Researcher: The target is a putative 4-hydroxy-4-methyl-2-oxoglutarate aldolase from Cyanophyceae: MSNLICSTSDQSILTITDLAQQKNITSSIFFDAVRFIKQQKPGVVLGLAPKRGIRKMIGVIKRTARFELIGDRPPKDANFMVNVPIGGIIAIEIGPSAGPNTPIGSIVEQSLYQQGVAGIVIGGRLRDVESIPEERSIWALGTTCCGAYGELWEEEVDCPISILGTRVTLESLIVADESGIVVSPPLTPREVEIVGKFVDADNYAQFLVQHKGMNSNDAKDKASECFGLL

The starting binder is a 122-residue nanobody, numbered sequentially along its chain: QVQLVESGGALVQPGGSLRLSCAASGFTSRNRDMRWYRQAPGKEREWVAGITSVGDTTSYEDSVEGRFTISRDDARNTVYLQMNSLKPEDTAVYYCTKPKRVWDFDEGDYYWGQGTQVTVSS

Computed backbone of the complex, before any changes:
Amino acid sequence: MSNLICSTSDQSILTITDLAQQKNITSSIFFDAVRFIKQQKPGVVLGLAPKRGIRKMIGVIKRTARFELIGDRPPKDANFMVNVPIGGIIAIEIGPSAGPNTPIGSIVEQSLYQQGVAGIVIGGRLRDVESIPEERSIWALGTTCCGAYGELWEEEVDCPISILGTRVTLESLIVADESGIVVSPPLTPREVEIVGKFVDADNYAQFLVQHKGMNSNDAKDKASECFGLL
Amino acid sequence: QVQLVESGGALVQPGGSLRLSCAASGFTSRNRDMRWYRQAPGKEREWVAGITSVGDTTSYEDSVEGRFTISRDDARNTVYLQMNSLKPEDTAVYYCTKPKRVWDFDEGDYYWGQGTQVTVSS
């Protein structure tokens, strides 16, 4: 009787997005993997939820913007949506004094989508939800009818920001699902391979518990050995 | 019987260098993750550097990155911490640790050495 295979064929996996096309990466497993790799807890954003039909978002932050209450400043058009890198995720900080206002409504969202943006993380609310297609990847606190013109000031673009107290920067890696959002520093291709090993080890540990009656700690130890995490 | 034994702590002048060693013995665990922690007088223990079981991936606390290097000699079952450009704020007891499990980050599930004193003073 053969045991479950502990190794797979070698493939060159260079990015977290490449890995996500081959394996089911959850925020929980990604948290464990990054904690192992970096030997420090990754950032976590809790309290945002998907606001359209796509409920898993994995990618790289390629744009940030920070907004605050406009105060006495004259209104101006925002720039964060201009020339956005293709395939990236955009992260928006909205200051706590800004109330319900948001720079992201259906027109801005459509512009970002047409530029090839893969997803949006809003430390605030989403406007015009009923006019945004379901096949979008957008995480936010909630919804609003309140726009940004004359209400919010775009303080800085492509700067380090804070989303619900978690630092987010350009090139941060994002894994978001129903459990939350994990924010990681960049990973090398070798480190991405280690993430893949964590996915495989988690699946095997679950198999050992469910089908072999092993306790969870022993199953994790066995799976870690099997997939070379020891 | 599981043992981690640190050595190499000394008194050095600012800007100097030291190499700490941690010899591991008595382990039945296959987990080769090794970490260095330090504890300055009146402070909590803090993580300094780590090296994983896989691919010799290393990581460092921000204040020591670029100055400290962790390495491993599997043949001798020993981990090293090369400390360069030492500063007075590096003064601490340095502990070698080893997690019992890959997923366990809780200090209650670590093996700890006795520590070695590093003092950086003129």

What is the site like?

Modeller: It is mostly helical, drawing on the target's Asp32 to Gln40, Arg190 to Asp202 and Asn217 to Leu230, where hydrophobic side chains mix with polar and charged ones. All structures and outcomes here are computed rather than measured, with each change in binding reflecting how a structure prediction model rates that variant's interface.

Researcher: The first round is E107P, in CDR3. What does the binder's Glu107 touch, and what happens?

Modeller: The starting design has no reliable placement, so Glu107 has no contacts to assign. With the swap, the nanobody is far more likely to bind, by the model, and becomes the template, the best design so far. Pro107 makes no consistent contact with the target, so the effect may be indirect, through a stiffer CDR3 or the removal of a negative charge.

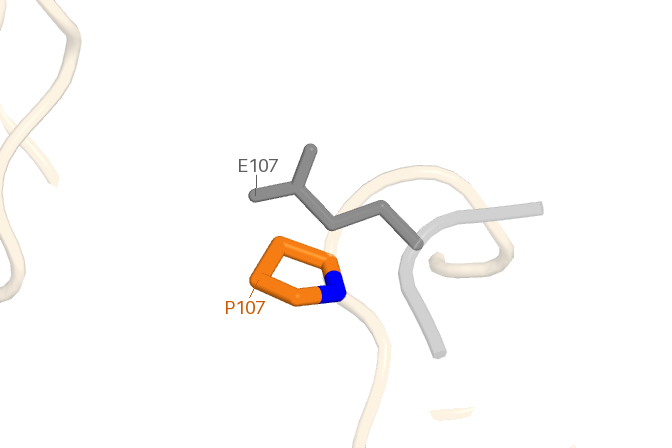
E107P, with the old side chain gray and the new one orange; target residues, otherwise blue, are too distant to be drawn. The close-ups each come from a single predicted structure, whose polar contacts are dashed; some don't hold up in repeat predictions, and the text doesn't count them.

Researcher: What about T52L, in CDR2?

Modeller: Thr52 rests against the target's Phe36. The swap is predicted to improve binding greatly, and joins Pro107 in the template. Leu52 keeps Phe36 and also reaches the target's Gln39. Elsewhere, the binder gains a hydrogen bond from Ser59 to Gln39 and contacts with the target's Leu229 and Asp202, while giving up some with Leu230, Phe36 and Glu191. A medium-sized aliphatic side chain probably suits the Phe36 ring better than a small polar one.

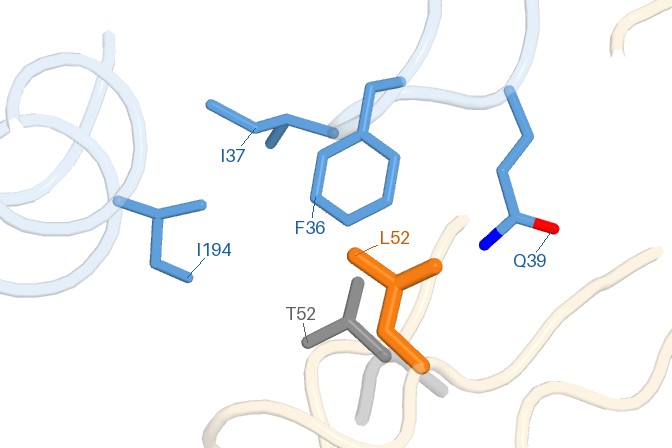
T52L, with the target's Phe36, Ile37, Gln39 and Ile194.

Researcher: How does W103E in CDR3 fare?

Modeller: Trp103 lies against the target's Phe198, Ala201, Asp202 and Lys220. Glutamate is predicted to destabilize the complex severely, so the template keeps tryptophan. The variant cannot be placed with confidence. It probably suffers from losing a broad packing surface, and perhaps from bringing a negative charge near Asp202.

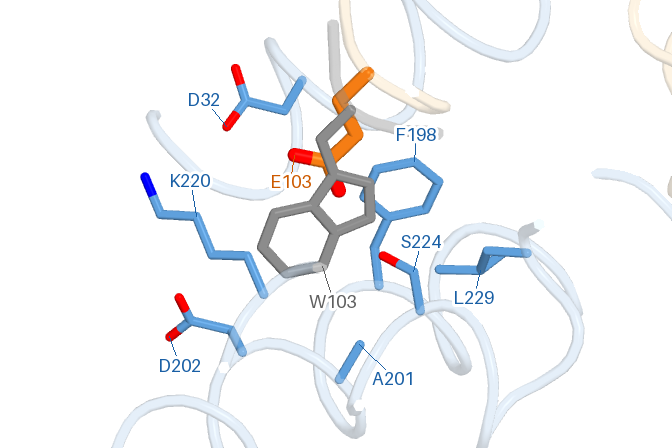
W103E, with target residues including Phe198, Ala201, Asp202 and Lys220.

Researcher: And L52Y, where the template's leucine touches the target's Phe36 and Gln39?

Modeller: By the model, this variant is much less likely to bind, and Leu52 stays. Tyr52 contacts the target's Phe36, Ile37 and Ile194 and hydrogen bonds to the Ile37 backbone. However, the binder's Trp47, Ser53 and Val54 lose their respective contacts with Gln40, Leu230 and Phe36. Other contacts form, but the larger ring seems to push the binder into a poorer overall fit.

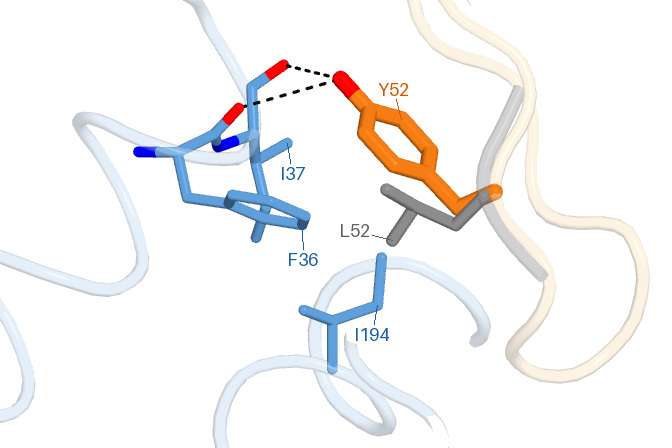
L52Y, with the old binder laid onto the new pose beside the target's Phe36, Ile37 and Ile194.

Researcher: What does R35T do in CDR1?

Modeller: The binder's Arg35 lies along the target's Gln39 and hydrogen bonds to it. Threonine is predicted to impair binding sharply and is not kept. Thr35 only grazes Gln39, which suggests that this position needs a long, flexible side chain, a positive charge or both.

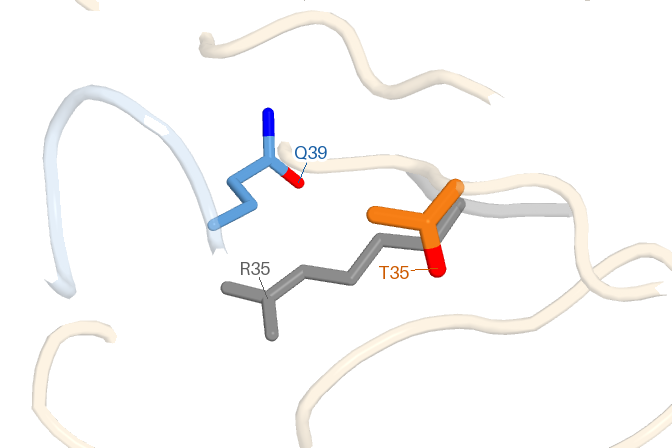
R35T, with the target's Gln39.

Researcher: Next is S59F, in CDR2. What is the serine doing?

Modeller: Ser59 touches the target's Lys38 and hydrogen bonds to both its backbone and Gln39. Phenylalanine leaves the nanobody far less likely to bind, by the model, so serine remains. No dependable arrangement emerges for the variant. A bulky ring without a hydroxyl is probably a poor match for a polar spot so close to the target's backbone.

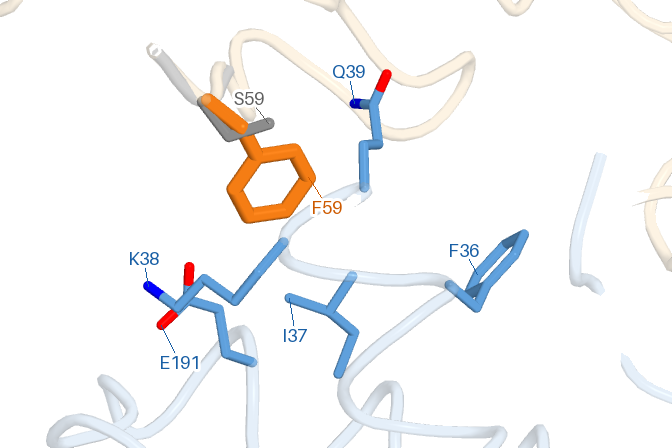
S59F, laid onto the earlier design's pose, with target residues including Lys38 and Gln39.

Researcher: What about R30K, in CDR1?

Modeller: Arg30 just brushes the target's Leu230. Predicted binding is essentially unchanged, and the template retains arginine. Lys30 sits against Leu230 and forms a salt bridge with the target's Glu225, without a clear benefit. The two long, positive side chains appear interchangeable here.

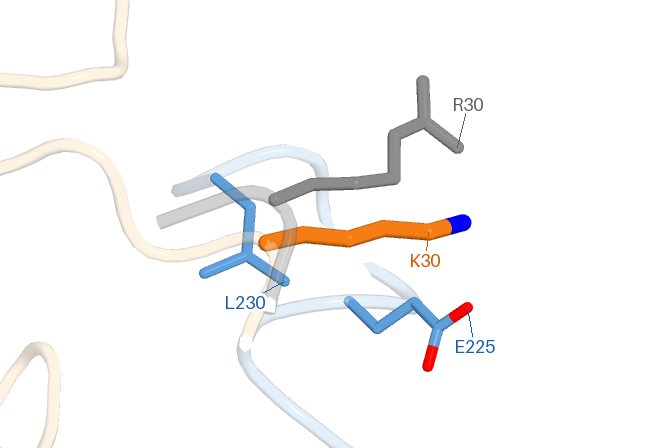
R30K, with the target's Glu225 and Leu230.

Researcher: W103V replaces the tryptophan that meets the target's Phe198, Ala201, Asp202 and Lys220. What follows?

Modeller: The swap is predicted to destabilize the complex greatly and is discarded. Again the binder has no trustworthy placement. Since valine is hydrophobic and uncharged, glutamate's charge is unlikely to be the whole explanation for the earlier result. The position seems to need the size and flat surface of tryptophan.

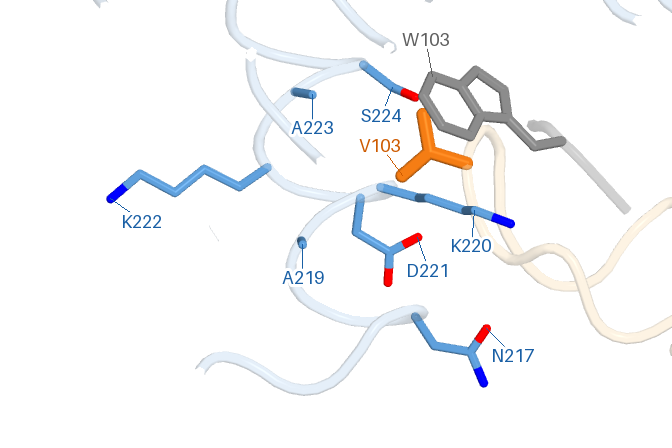
W103V, laid onto the earlier design's pose, with target residues including Asn217, Lys220, Asp221 and Ser224.

Researcher: And R30L, at the arginine that skims the target's Leu230?

Modeller: That is predicted to impair binding, so Arg30 stays. Leu30 finds no lasting partner. The binder gains a few contacts elsewhere, including a hydrogen bond from Trp47 to the target's Gln39, but its Leu52 and Ser59 lose their links to Gln39, and its Ser53 leaves Leu230. With lysine tolerated, a plausible reading is that positive charge helps near the target's Glu225.

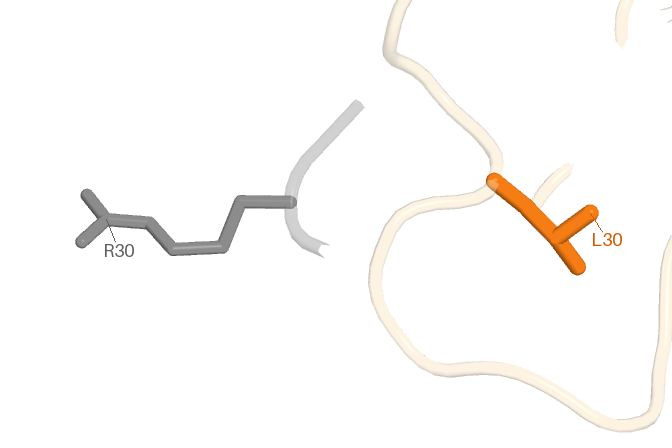
R30L, with the old binder laid onto the new pose and no target residue near enough to draw.

Researcher: What happens with G50S, in CDR2?

Modeller: Gly50 has only a glancing contact with the target's Gln39. The model makes the serine variant much less likely to bind, and glycine is retained. Ser50 hardly engages Gln39 either. The binder's Ser59 shifts its backbone hydrogen bond from the target's Lys38 to Ile37, and Leu52 loses Gln39. There may be too little room for even a small side chain without disturbing its neighbours.

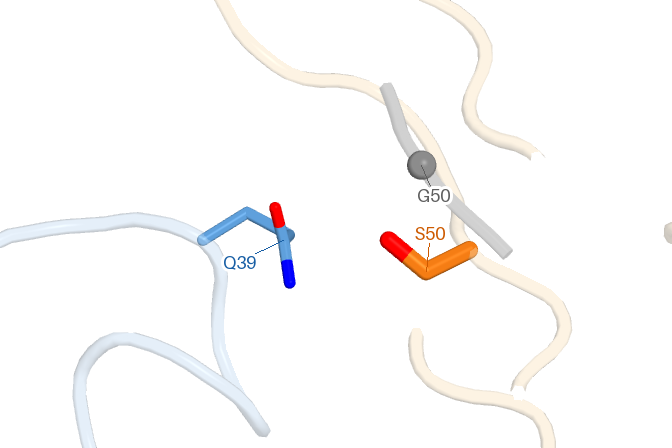
G50S, with the target's Gln39.

Researcher: What of R35Y, in CDR1?

Modeller: The binder's Arg35 rests against the target's Gln39 and forms a hydrogen bond with it. Tyrosine is predicted to destabilize the complex severely and is dropped. The variant has no reliable placement. Taken with the threonine result, this suggests that size alone is not enough, and that a rigid, neutral ring cannot stand in for a flexible, positive chain.

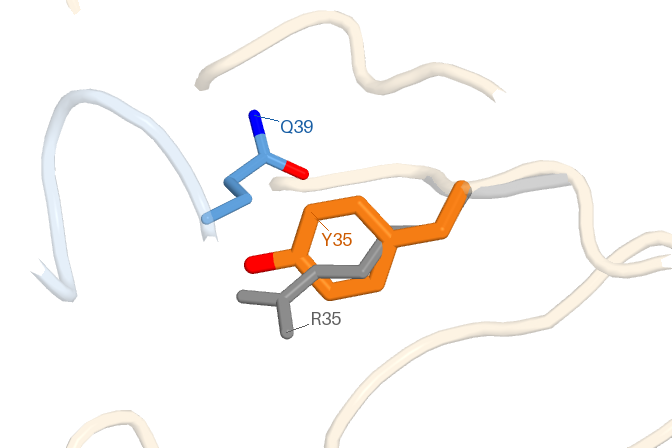
R35Y, laid onto the earlier design's pose, with the target's Gln39.

Researcher: How about I51Q, in CDR2?

Modeller: Ile51 makes only marginal contact with the target's Gln39. Glutamine is predicted to destabilize the complex and is left out. Its own contact is just as faint, so direct interactions do not explain the result. The binder's Leu52 and Ser59 lose their links to Gln39 and its Ser53 leaves the target's Leu230, while its Thr57 settles against Glu191, hinting that isoleucine supports the shape of CDR2.

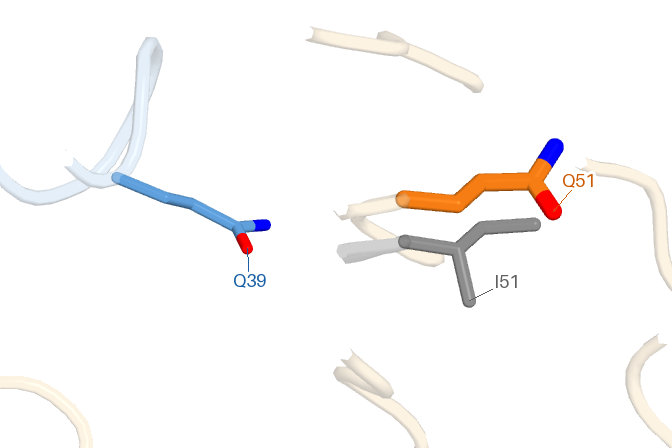
I51Q, with the target's Gln39.

Researcher: The next round is T57V, also in CDR2. What changes?

Modeller: Thr57 lightly touches the target's Gln39, Glu191 and Ile194. The variant is about as likely to bind as the template, by the model, and is not adopted. Val57 settles against Ile194. The two side chains are similar in shape, and the hydroxyl apparently matters little.

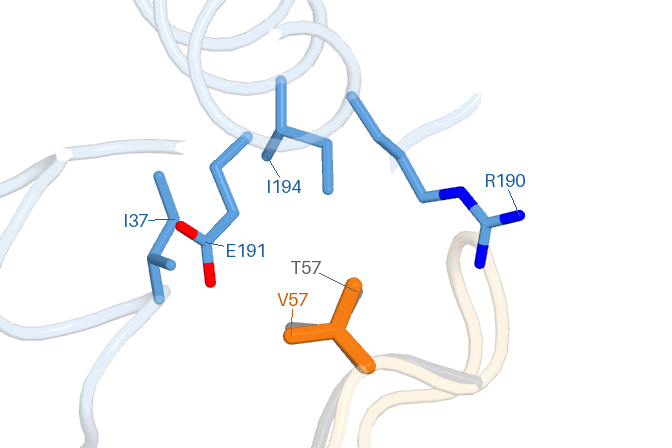
T57V, with the target's Ile37, Arg190, Glu191 and Ile194.

Researcher: And G55Y, in the same loop?

Modeller: Gly55 scarcely reaches the target's Arg190. Tyrosine is predicted to stabilize the complex, and enters the template alongside Leu52 and Pro107. Tyr55 lies against the target's Arg190, Ile194 and Lys197 and hydrogen bonds to Glu193. The binder's Val54 also gains Lys197, although Leu52 loses its contact with Gln39 and Ser59 its hydrogen bond there. The ring probably helps by covering Ile194 and the hydrocarbon stems of the two basic residues.

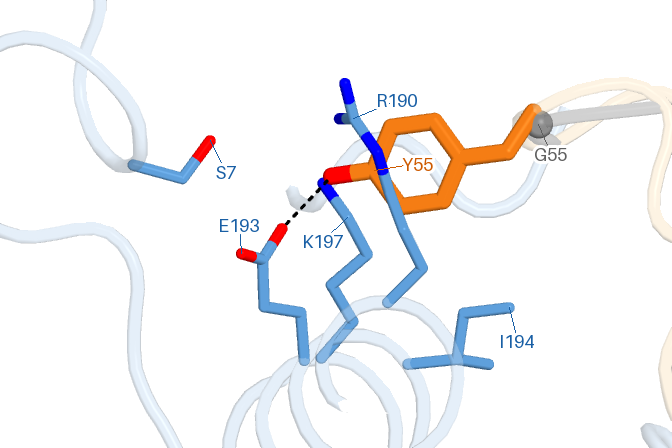
G55Y, with target residues including Arg190, Glu193, Ile194 and Lys197.

Researcher: What does L52F do, now that the template's leucine rests only on the target's Phe36?

Modeller: It is predicted to impair binding heavily, so leucine remains. Phe52 touches the target's Phe36, Ile37 and Ile194, as tyrosine does at this position. Those added contacts do not explain the loss, but the two swaps together point to the ring's bulk or shape, more than tyrosine's hydroxyl, as the likely problem.

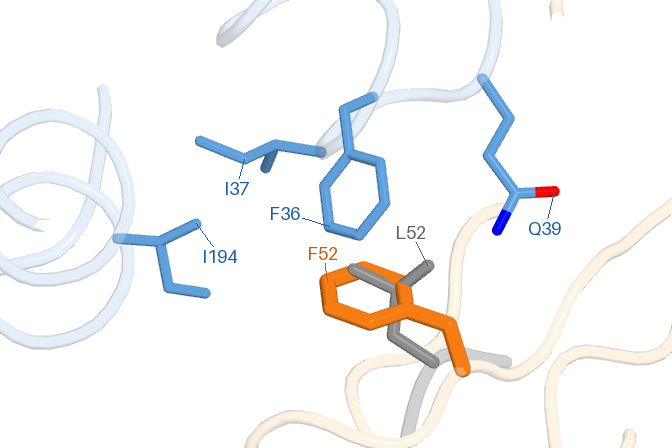
L52F, with the target's Phe36, Ile37, Gln39 and Ile194.

Researcher: And R35K, at the binder arginine that touches and hydrogen bonds to the target's Gln39?

Modeller: The predicted stability of the complex is about the same, and the template keeps Arg35. Lys35 still lies against Gln39 without the hydrogen bond, while the binder's Ser59 regains its own bond to that residue. A long, flexible, positive side chain seems to matter more than arginine's particular bond.

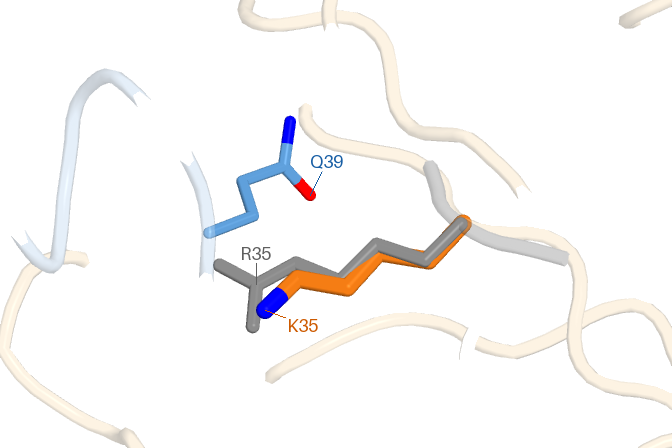
R35K, with the target's Gln39.

Researcher: Which design is best overall?

Modeller: The one carrying E107P+T52L+G55Y, which has a confidently predicted interface and is far more likely to bind than the start, by the model: QVQLVESGGALVQPGGSLRLSCAASGFTSRNRDMRWYRQAPGKEREWVAGILSVYDTTSYEDSVEGRFTISRDDARNTVYLQMNSLKPEDTAVYYCTKPKRVWDFDPGDYYWGQGTQVTVSS

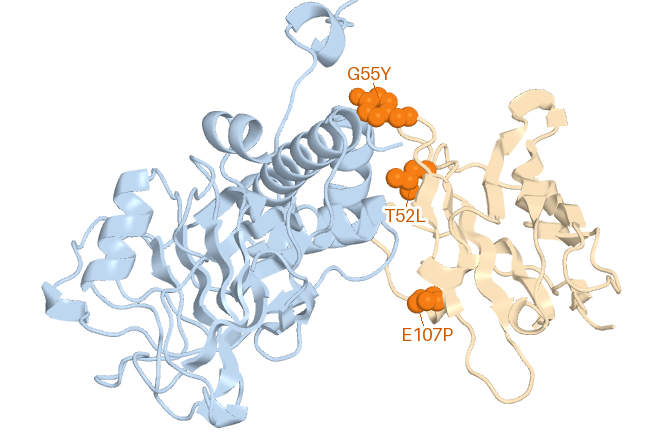
The whole final complex, with the target pale blue, the binder pale orange and the side chains that differ from the start as orange spheres.

Researcher: What does this target want from a binder?

Modeller: The predictions favor tryptophan at binder position 103, against the target's Phe198 and Lys220, leucine at 52 against Phe36, and tyrosine at 55 across Arg190, Ile194 and Lys197. Near the target's Lys38 and Gln39, they favor a long, positive side chain at binder position 35 and a small polar one at 59. The binder's Pro107, Gly50, Ile51 and a positive residue at 30 appear to support that interface. The predictions disfavor aromatic rings at 35, 52 or 59, smaller replacements for Trp103, threonine at 35, leucine at 30, and polar swaps at 50 or 51.